# Reshaping a nanobody against a PH domain-containing protein

Our target is a PH domain-containing protein from Pseudomonadota.

Here is the target sequence: MSKLRLLQASAAADKAWMIEVRKLFGERDAGMARFHGRATGEPGTHLRELYDCYVKAQDAYDAR

And here is our starting nanobody, numbered sequentially rather than by an antibody scheme: QVQLQESGGGLVQAGGSLRLSCAASGRTDSIAVRGWFRKAPGKEREFVAAIDTRFDIIYYADSVKGRFAFSRDNAKNTVYLQMNSLKPEDTAVYYCVADRRPGEPGYDEESYPYWGQGTQVTVSS

Predicted starting complex, target first:
């Protein structure tokens, strides 16, 4: 996969993760939740799935 | 992958000011958090300040709130720490840090894979 496509995939995963963070914590508190380490989610939750997808996409982009 | 270079440290009288700079190079497009830690003699490294670049929220340690101001120049991939009303207890090596995957708390030093070499700040009374 090209580096551009990997970047686009990483950006899409990031956006999906941030939408869920904002939904769960609210727009005002989403950044604080992330900074305090609360945005990675509990195992088995949709938030954790999105966080894991973001990490995988970032790792793939970094490896290219 | 990400290289960080601090500058602006030095010797200053108590009550004085310094501005630290940290330039980033390499894979800067993926940097999510930029920040500063410091290490004083005989003390553990402590969090000073950070910005989450996606939310544009700046976080400060309580010991520096109101005295230190974090800013950035995106065109130069550089962040700054304006340190005012300096005290002898601010004497430390100041480290610029960066994180690309902000999963762990941003005030924990273990959250940061990228560190600069450090710049010495000495505040004399």
């Amino acid at each position: 996969m090209s580096k551009l496509r990997l970047l686009q995939a990483s950006a899409a995963a990031d956006k999906a993760w941030m939408i869920e963070v904002r939904k769960l914590f609210g727009e005002r508190d989403a950044g604080m939740a992330r900074f305090h380490g609360r945005a990675t989610g509990e195992p088995g939750t949709h938030l954790r799935e999105l966080y894991d997808c973001y990490v995988k996409a970032q790792d793939a982009y970094d490896a290219r | 992958q990400v290289q960080l270079q601090e500058s602006g440290g030095g010797l200053v009288q108590a009550g004085g000011s310094l501005r630290l700079s940290c330039a980033a190079s390499g894979r800067t497009d993926s940097i999510a958090v930029r920040g500063w830690f410091r290490k004083a003699p005989g003390k553990e490294r402590e969090f000073v300040a950070a910005i989450d670049t996606r939310f544009d929220i700046i976080y400060y340690a309580d010991s520096v709130k109101g005295r230190f101001a974090f800013s950035r120049d995106n065109a130069k991939n550089t962040v700054y720490l304006q340190m005012n009303s300096l005290k002898p207890e601010d004497t430390a090596v100041y480290y610029c840090v960066a994180d690309r995957r902000p999963g762990e708390p941003g005030y924990d030093e273990e959250s940061y894979p990228y560190w600069g070499q450090g710049t010495q700040v000495t505040v004399s009374s």

Every structure and binding effect we discuss is predicted by computer, not measured.

## Candidate 1

We begin in CDR3 with Gly106→Val, which is computed to be favorable. Glycine offers only a backbone-to-backbone hydrogen bond to target Phe35. Valine keeps that bond and adds packing against the same residue, so the gain probably comes from covering more of this hydrophobic surface. We carry Val106 forward in the template, the best design so far, on which each new candidate is built.

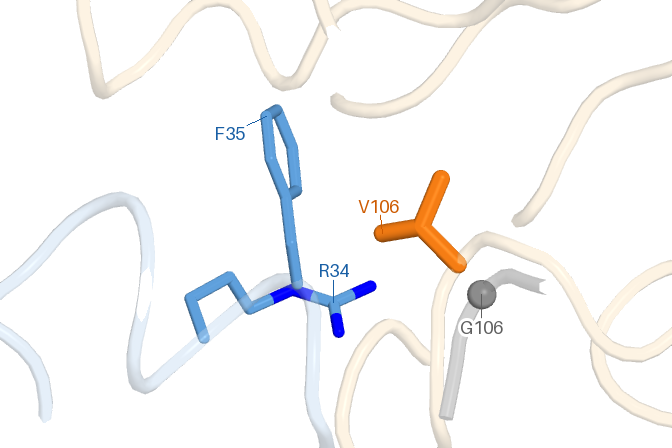
Gly106→Val beside target Arg34 and Phe35, with the old side chain in gray, the new in orange and target residues in blue. Here and below, any dashes link polar atoms that lie close in one sampled model; the discussion ignores those that don't recur across predictions.

## Candidate 2

Now we try Ile57→Thr with Tyr59→Leu in CDR2, and the pair is computed to be neutral. Position 57 gives up target Gly31 and only grazes Phe35, while position 59 leaves target Met32 but stays against Phe35. Apparently this patch can bear some trimming. We keep the template as it is.

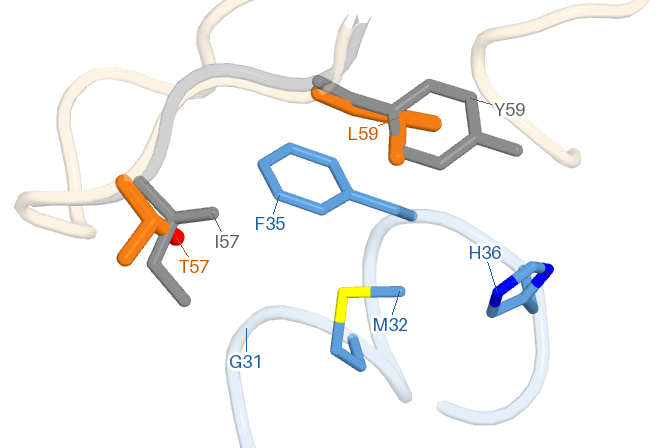
Ile57→Thr and Tyr59→Leu near target Gly31, Met32, Phe35 and His36.

## Candidate 3

What about Tyr59→Ile with Tyr107→Met? This candidate is expected to be a much weaker binder. In the template, Tyr59 lies against target Met32 and Phe35, and Tyr107 both touches and hydrogen-bonds to target His36. Losing both aromatic rings may strip too much support from this patch, but the candidate cannot be placed reliably on the target, so we have no new contacts to inspect.

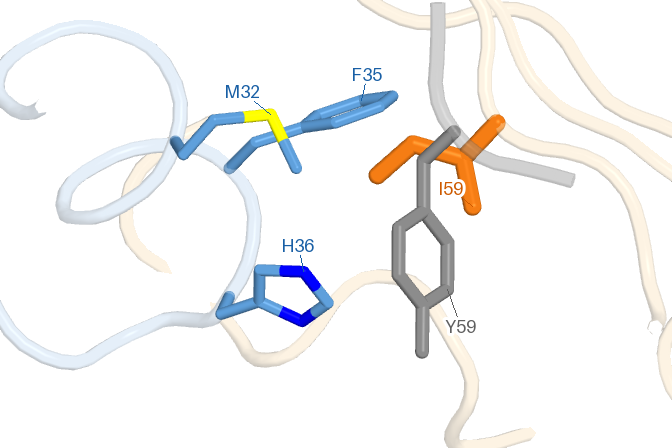
Tyr59→Ile with target Met32, Phe35 and His36.

## Candidate 4

Ile51→Met together with Pro105→Asp is computed to be strongly unfavorable. The binder's Ile51 only brushes target Phe35, whereas its Pro105 rests on target His36 and Gly37. No trustworthy complex emerges after the change. We might suspect the swap of a rigid ring for a charged side chain, though we cannot separate the two mutations.

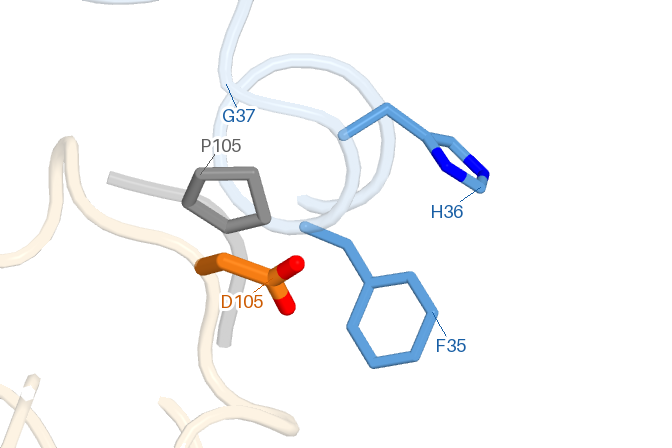
Pro105→Asp next to target Phe35, His36 and Gly37.

## Candidate 5

Next come Asp99→Thr and Pro102→Ala in CDR3, and the result is expected to be a much stronger binder. Position 99 loses its salt bridge to target Arg34 and finds no lasting partner. Position 102 also leaves Arg34, but stays against target Trp17 and Tyr54, and its backbone hydrogen bond switches from Arg34 to Tyr54.

Over in CDR1, Ser30 gains a backbone hydrogen bond to target Gln58 and packing against Tyr61. Perhaps a less constrained CDR3 lets the whole nanobody settle differently, although neither mutation can claim the credit alone. Both enter the template.

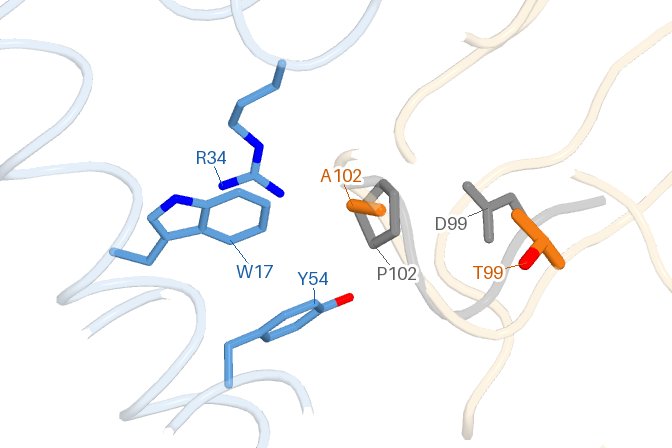
Asp99→Thr and Pro102→Ala among target Trp17, Arg34 and Tyr54.

## Candidate 6

One residue along, Gly103→Leu is computed to be highly unfavorable. The glycine sits just within reach of target Trp17, Arg34, Gly37, Thr40 and Tyr51, and with leucine there is no dependable binding arrangement. Probably the space is too tight for a side chain, or the loop needs a bend that glycine makes easily.

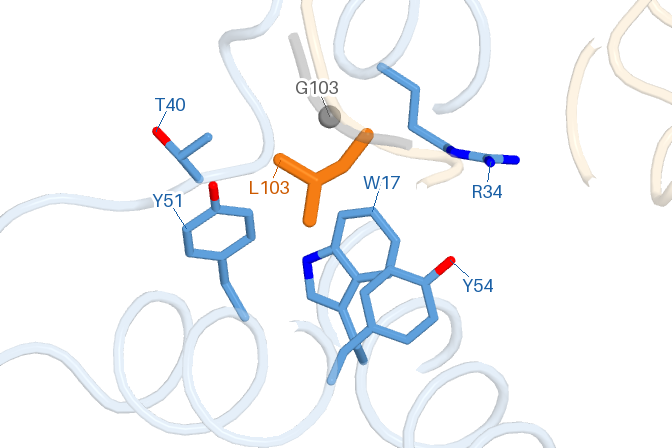
Gly103→Leu amid target Trp17, Arg34, Thr40, Tyr51 and Tyr54.

## Candidate 7

With Ser30→Tyr and Tyr59→Leu, the nanobody is expected to be a far weaker binder. Ser30 hydrogen-bonds to target Gln58 and Asp62 and touches Tyr61; tyrosine trades all that for contact with target Leu7. Leu59 holds target Phe35 but loses Met32 and His36. Since that leucine is tolerated in candidate 2, suspicion falls mainly on the bulk at position 30.

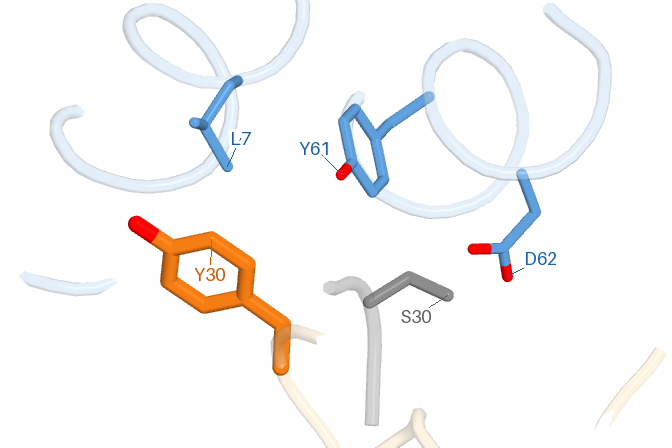
Ser30→Tyr near target Leu7, Tyr61 and Asp62.

## Candidate 8

Suppose we enlarge two side chains, with Tyr59→Trp and Val106→Met. That is computed to be very unfavorable. Both positions still meet target Phe35, and the backbone bond at 106 survives. But Trp59 loses target His36, and the binder's Ser30 loses its bond to target Gln58. The extra volume may nudge the nanobody out of position.

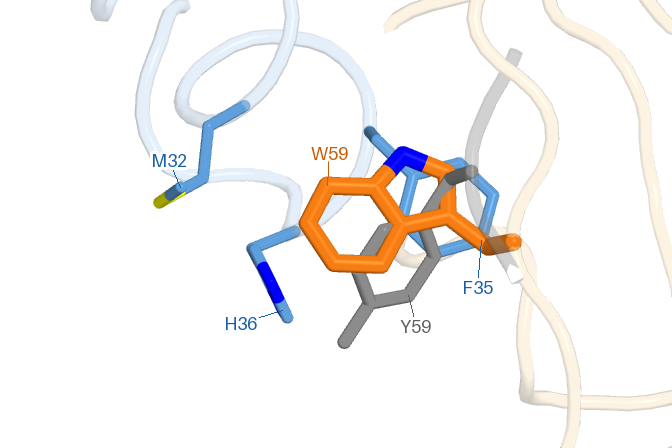
Tyr59→Trp beside target Met32, Phe35 and His36.

## Candidate 9

At the same positions, Tyr59→Gly with Val106→Tyr is computed to be unfavorable. Tyr106 preserves valine's backbone bond and packing with target Phe35. Gly59, however, abandons target Met32 and His36 and hardly reaches Phe35. The missing side chain at 59 is the simplest explanation, though the larger one at 106 may contribute.

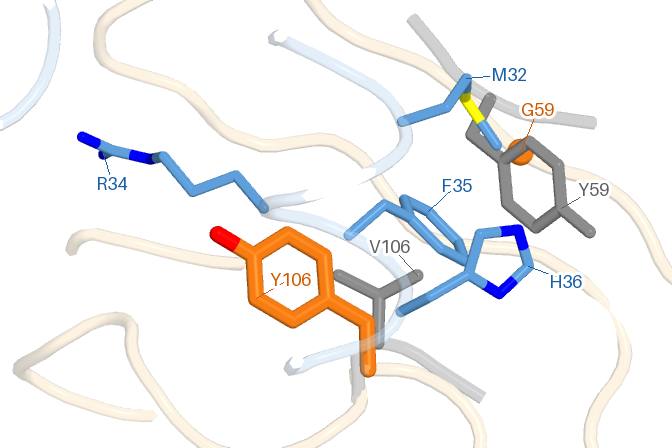
Tyr59→Gly and Val106→Tyr around target Met32, Arg34, Phe35 and His36.

## Candidate 10

Asp29→Met plus Ile57→Trp gives what is expected to be a much weaker binder. Position 29 exchanges its hydrogen bond and packing with target Tyr61 for contact with Leu7. Trp57 keeps target Gly31 and Phe35 and adds Met18 and Ala30, yet the binder's Phe55 comes away from target Asp14 and Lys15. So the tryptophan may gain its contacts at a neighbor's expense.

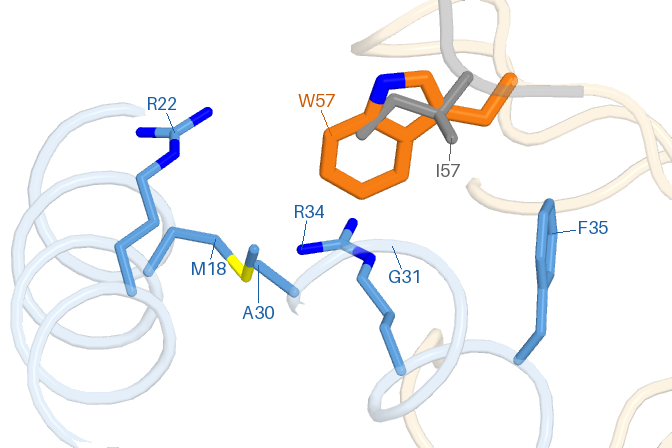
Ile57→Trp with target Met18, Ala30, Gly31 and Phe35 among the residues drawn.

## Candidate 11

Here is a single mutation, Ser30→Gln, and it is computed to be strongly unfavorable. Glutamine looks well connected, touching target Leu7 and Tyr61 and hydrogen-bonding to Ser10 and Gln58. But serine's bond to target Asp62 is gone, and the binder's Arg54 leaves target Ala11 and Lys15. As with tyrosine, a larger residue here seems to disturb the wider fit.

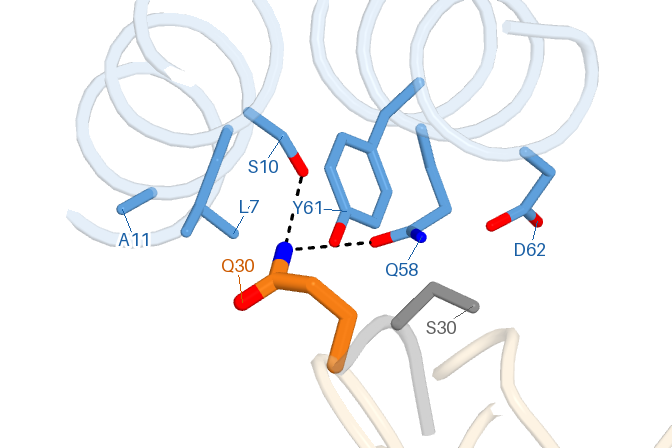
Ser30→Gln among target Leu7, Ser10, Gln58, Tyr61 and Asp62.

## Candidate 12

The candidate carrying Asp29→Trp and Ala102→Gly is expected to be a far weaker binder. Trp29 retains the interactions with target Tyr61 and adds Leu7, but neighboring Ser30 loses target Gln58 and Tyr61. Gly102 keeps its backbone bond to target Tyr54 while losing the packing against Trp17 and Tyr54. Crowding in CDR1, the missing methyl group, or both could be responsible.

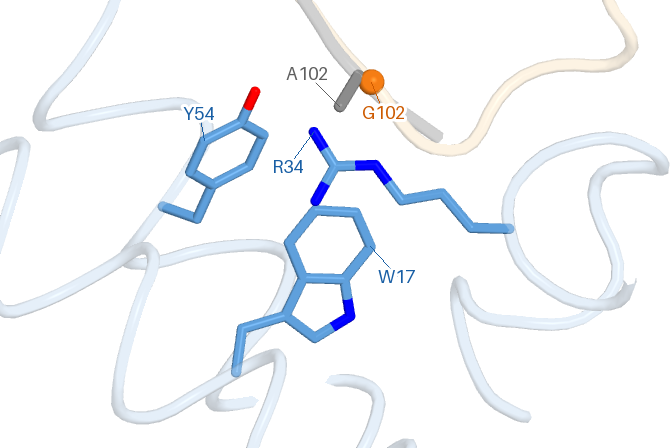
Ala102→Gly near target Trp17, Arg34 and Tyr54.

## Candidate 13

Now take Gly103→Ser with Val106→Gly, a pair computed to be highly unfavorable. Where glycine makes only glancing contact, Ser103 touches and hydrogen-bonds to target Tyr51. Gly106 keeps its backbone bond to target Phe35 but loses the packing. We have undone our first mutation, which probably costs something, and even serine may be too large at 103.

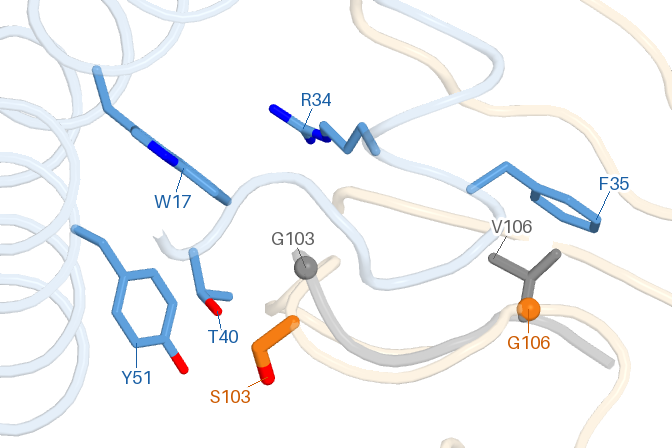
Gly103→Ser and Val106→Gly with target Trp17, Arg34, Phe35, Thr40 and Tyr51.

## Candidate 14

Toward the end of CDR3, Pro113→Asp is computed to be neutral. Neither residue makes a persistent contact with the target, which is presumably why the new charge matters so little. The template keeps its proline.

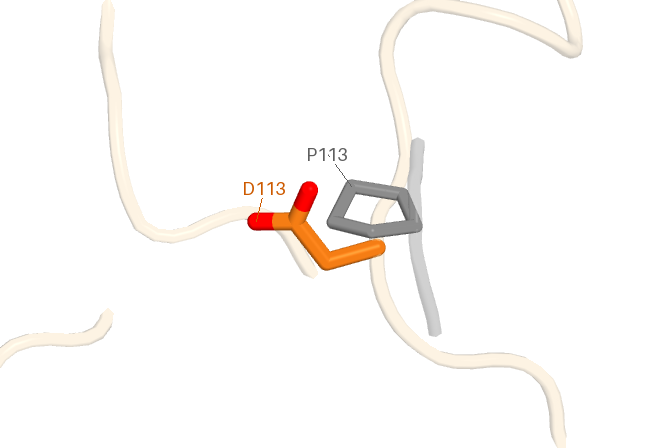
Pro113→Asp, with no target residue close enough to draw.

## Candidate 15

Back in CDR1, Ser30→Asp is expected to leave binding about the same. Aspartate preserves the backbone bond to target Gln58 and the packing against Tyr61, consistent with a preference for short side chains here. It puts a negative charge beside target Asp62 in place of a hydrogen bond, but the binder's Arg27 gains a salt bridge to Asp62, which may compensate. We stay with serine.

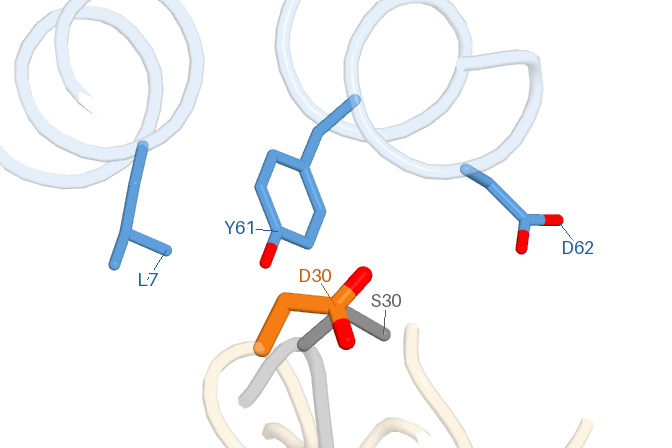
Ser30→Asp beside target Leu7, Tyr61 and Asp62.

## Candidate 16

Combining Asp52→Ile with Tyr59→Trp is computed to be very unfavorable. In the template, Asp52 forms a salt bridge with target Arg34 and touches Phe35, while Tyr59 covers target Met32, Phe35 and His36. The candidate's placement is too uncertain to give contacts. Isoleucine cannot make that salt bridge, a plausible cost, but Trp59 also appears in candidate 8 and may share the blame.

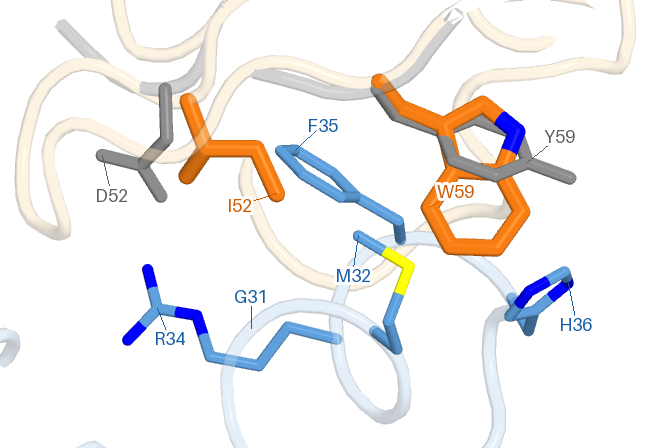
Asp52→Ile and Tyr59→Trp, laid onto the template's pose, near target Met32, Arg34, Phe35 and His36.

## Candidate 17

How about Asp56→Gly with Ile57→Asp? This one is expected to be a stronger binder. Position 56 has no stable target contact before or after, and Asp57 lies against target Gly31 and Phe35, as isoleucine does. Far away, the binder's Arg27 gains a hydrogen bond to the backbone of target Tyr61. The local contacts do not explain the gain, though glycine might ease the CDR2 turn. Both mutations join the template.

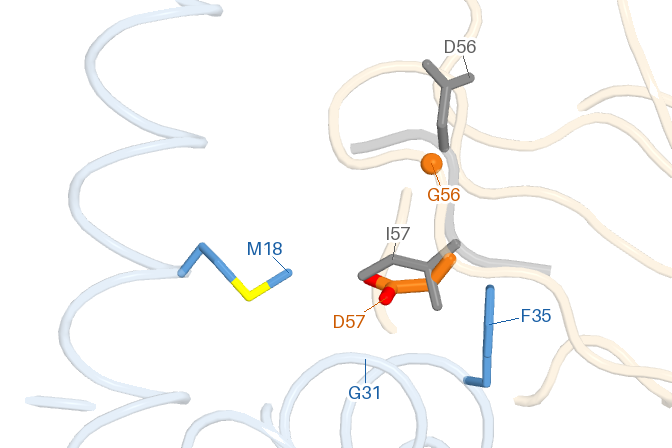
Asp56→Gly and Ile57→Asp near target Met18, Gly31 and Phe35.

## Candidate 18

Phe55→Asn paired with Arg100→Tyr is computed to be strongly unfavorable. Phe55 spreads across target Asp14, Lys15, Met18 and Arg34, and asparagine holds on to none of them. Tyr100 keeps the backbone bond to target Gln58, but replaces the salt bridge to Asp62 with packing against Tyr61 and Asp62. Losing either the aromatic contact or the charge pair could be costly.

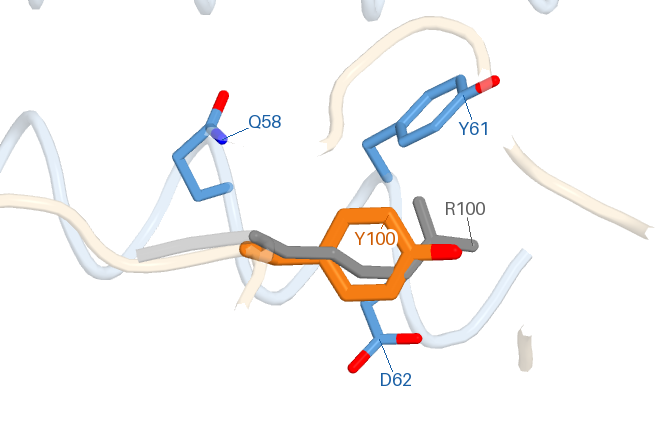
Arg100→Tyr with target Gln58, Tyr61 and Asp62.

## Candidate 19

With Asp29→Arg and Ile58→Val, the effect is computed to be neutral. In this template Asp29 rests against target Leu7, and arginine does likewise. Both isoleucine and valine at 58 merely skim target Phe35. The charge at 29 thus seems to matter little, and the template stands.

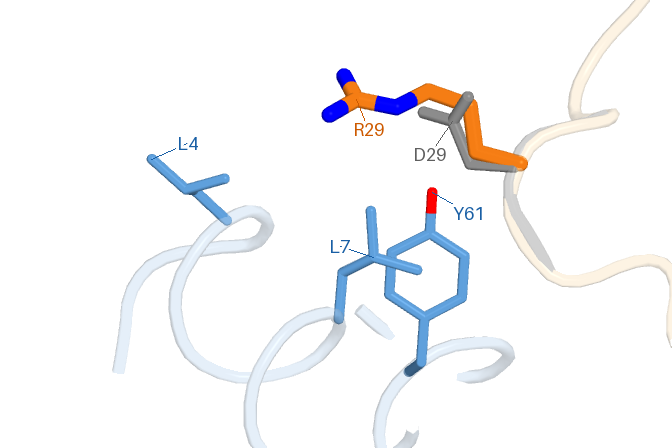
Asp29→Arg beside target Leu4, Leu7 and Tyr61.

## What this target wants from a binder

Our best design is candidate 17, which carries Asp56→Gly, Ile57→Asp, Asp99→Thr, Pro102→Ala and Gly106→Val. It is expected to be a much stronger binder than the starting nanobody, and its interface is predicted with confidence.

Here is its sequence: QVQLQESGGGLVQAGGSLRLSCAASGRTDSIAVRGWFRKAPGKEREFVAAIDTRFGDIYYADSVKGRFAFSRDNAKNTVYLQMNSLKPEDTAVYYCVATRRAGEPVYDEESYPYWGQGTQVTVSS

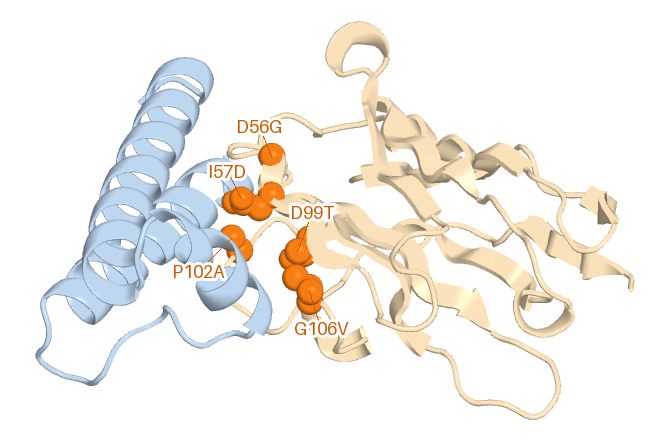
The final complex, with the target in pale blue, the binder in pale orange and side chains that differ from the start as orange spheres.

So what do the predictions favor? First, a close fit around target Phe35 and its neighbors: a compact hydrophobic valine at binder position 106, Tyr59 alongside, Asp52 paired with target Arg34, and Pro105 and Tyr107 against target His36. Leucine at 59 is tolerated in one pairing, while Gly56 and Asp57 help as a pair.

Second, they favor small binder residues where space seems limited: serine or aspartate at 30, glycine at 103, and alanine at 102, introduced with Thr99, against target Trp17 and Tyr54. Along the target's helices, the best design keeps its aromatic Phe55, and its Arg54, Arg100 and Arg101 pair with target Asp14, Asp62 and Asp59, respectively.

The clearest things to avoid are long side chains at binder positions 30 and 103. With less certainty, because the mutations come in pairs, the predictions also argue against tryptophan at 57 or 59, stripping the side chain from 59 or 102, and giving up Phe55 or the salt bridges at 52 and 100. Above all, they favor side chains that fit without costing the binder its hold elsewhere.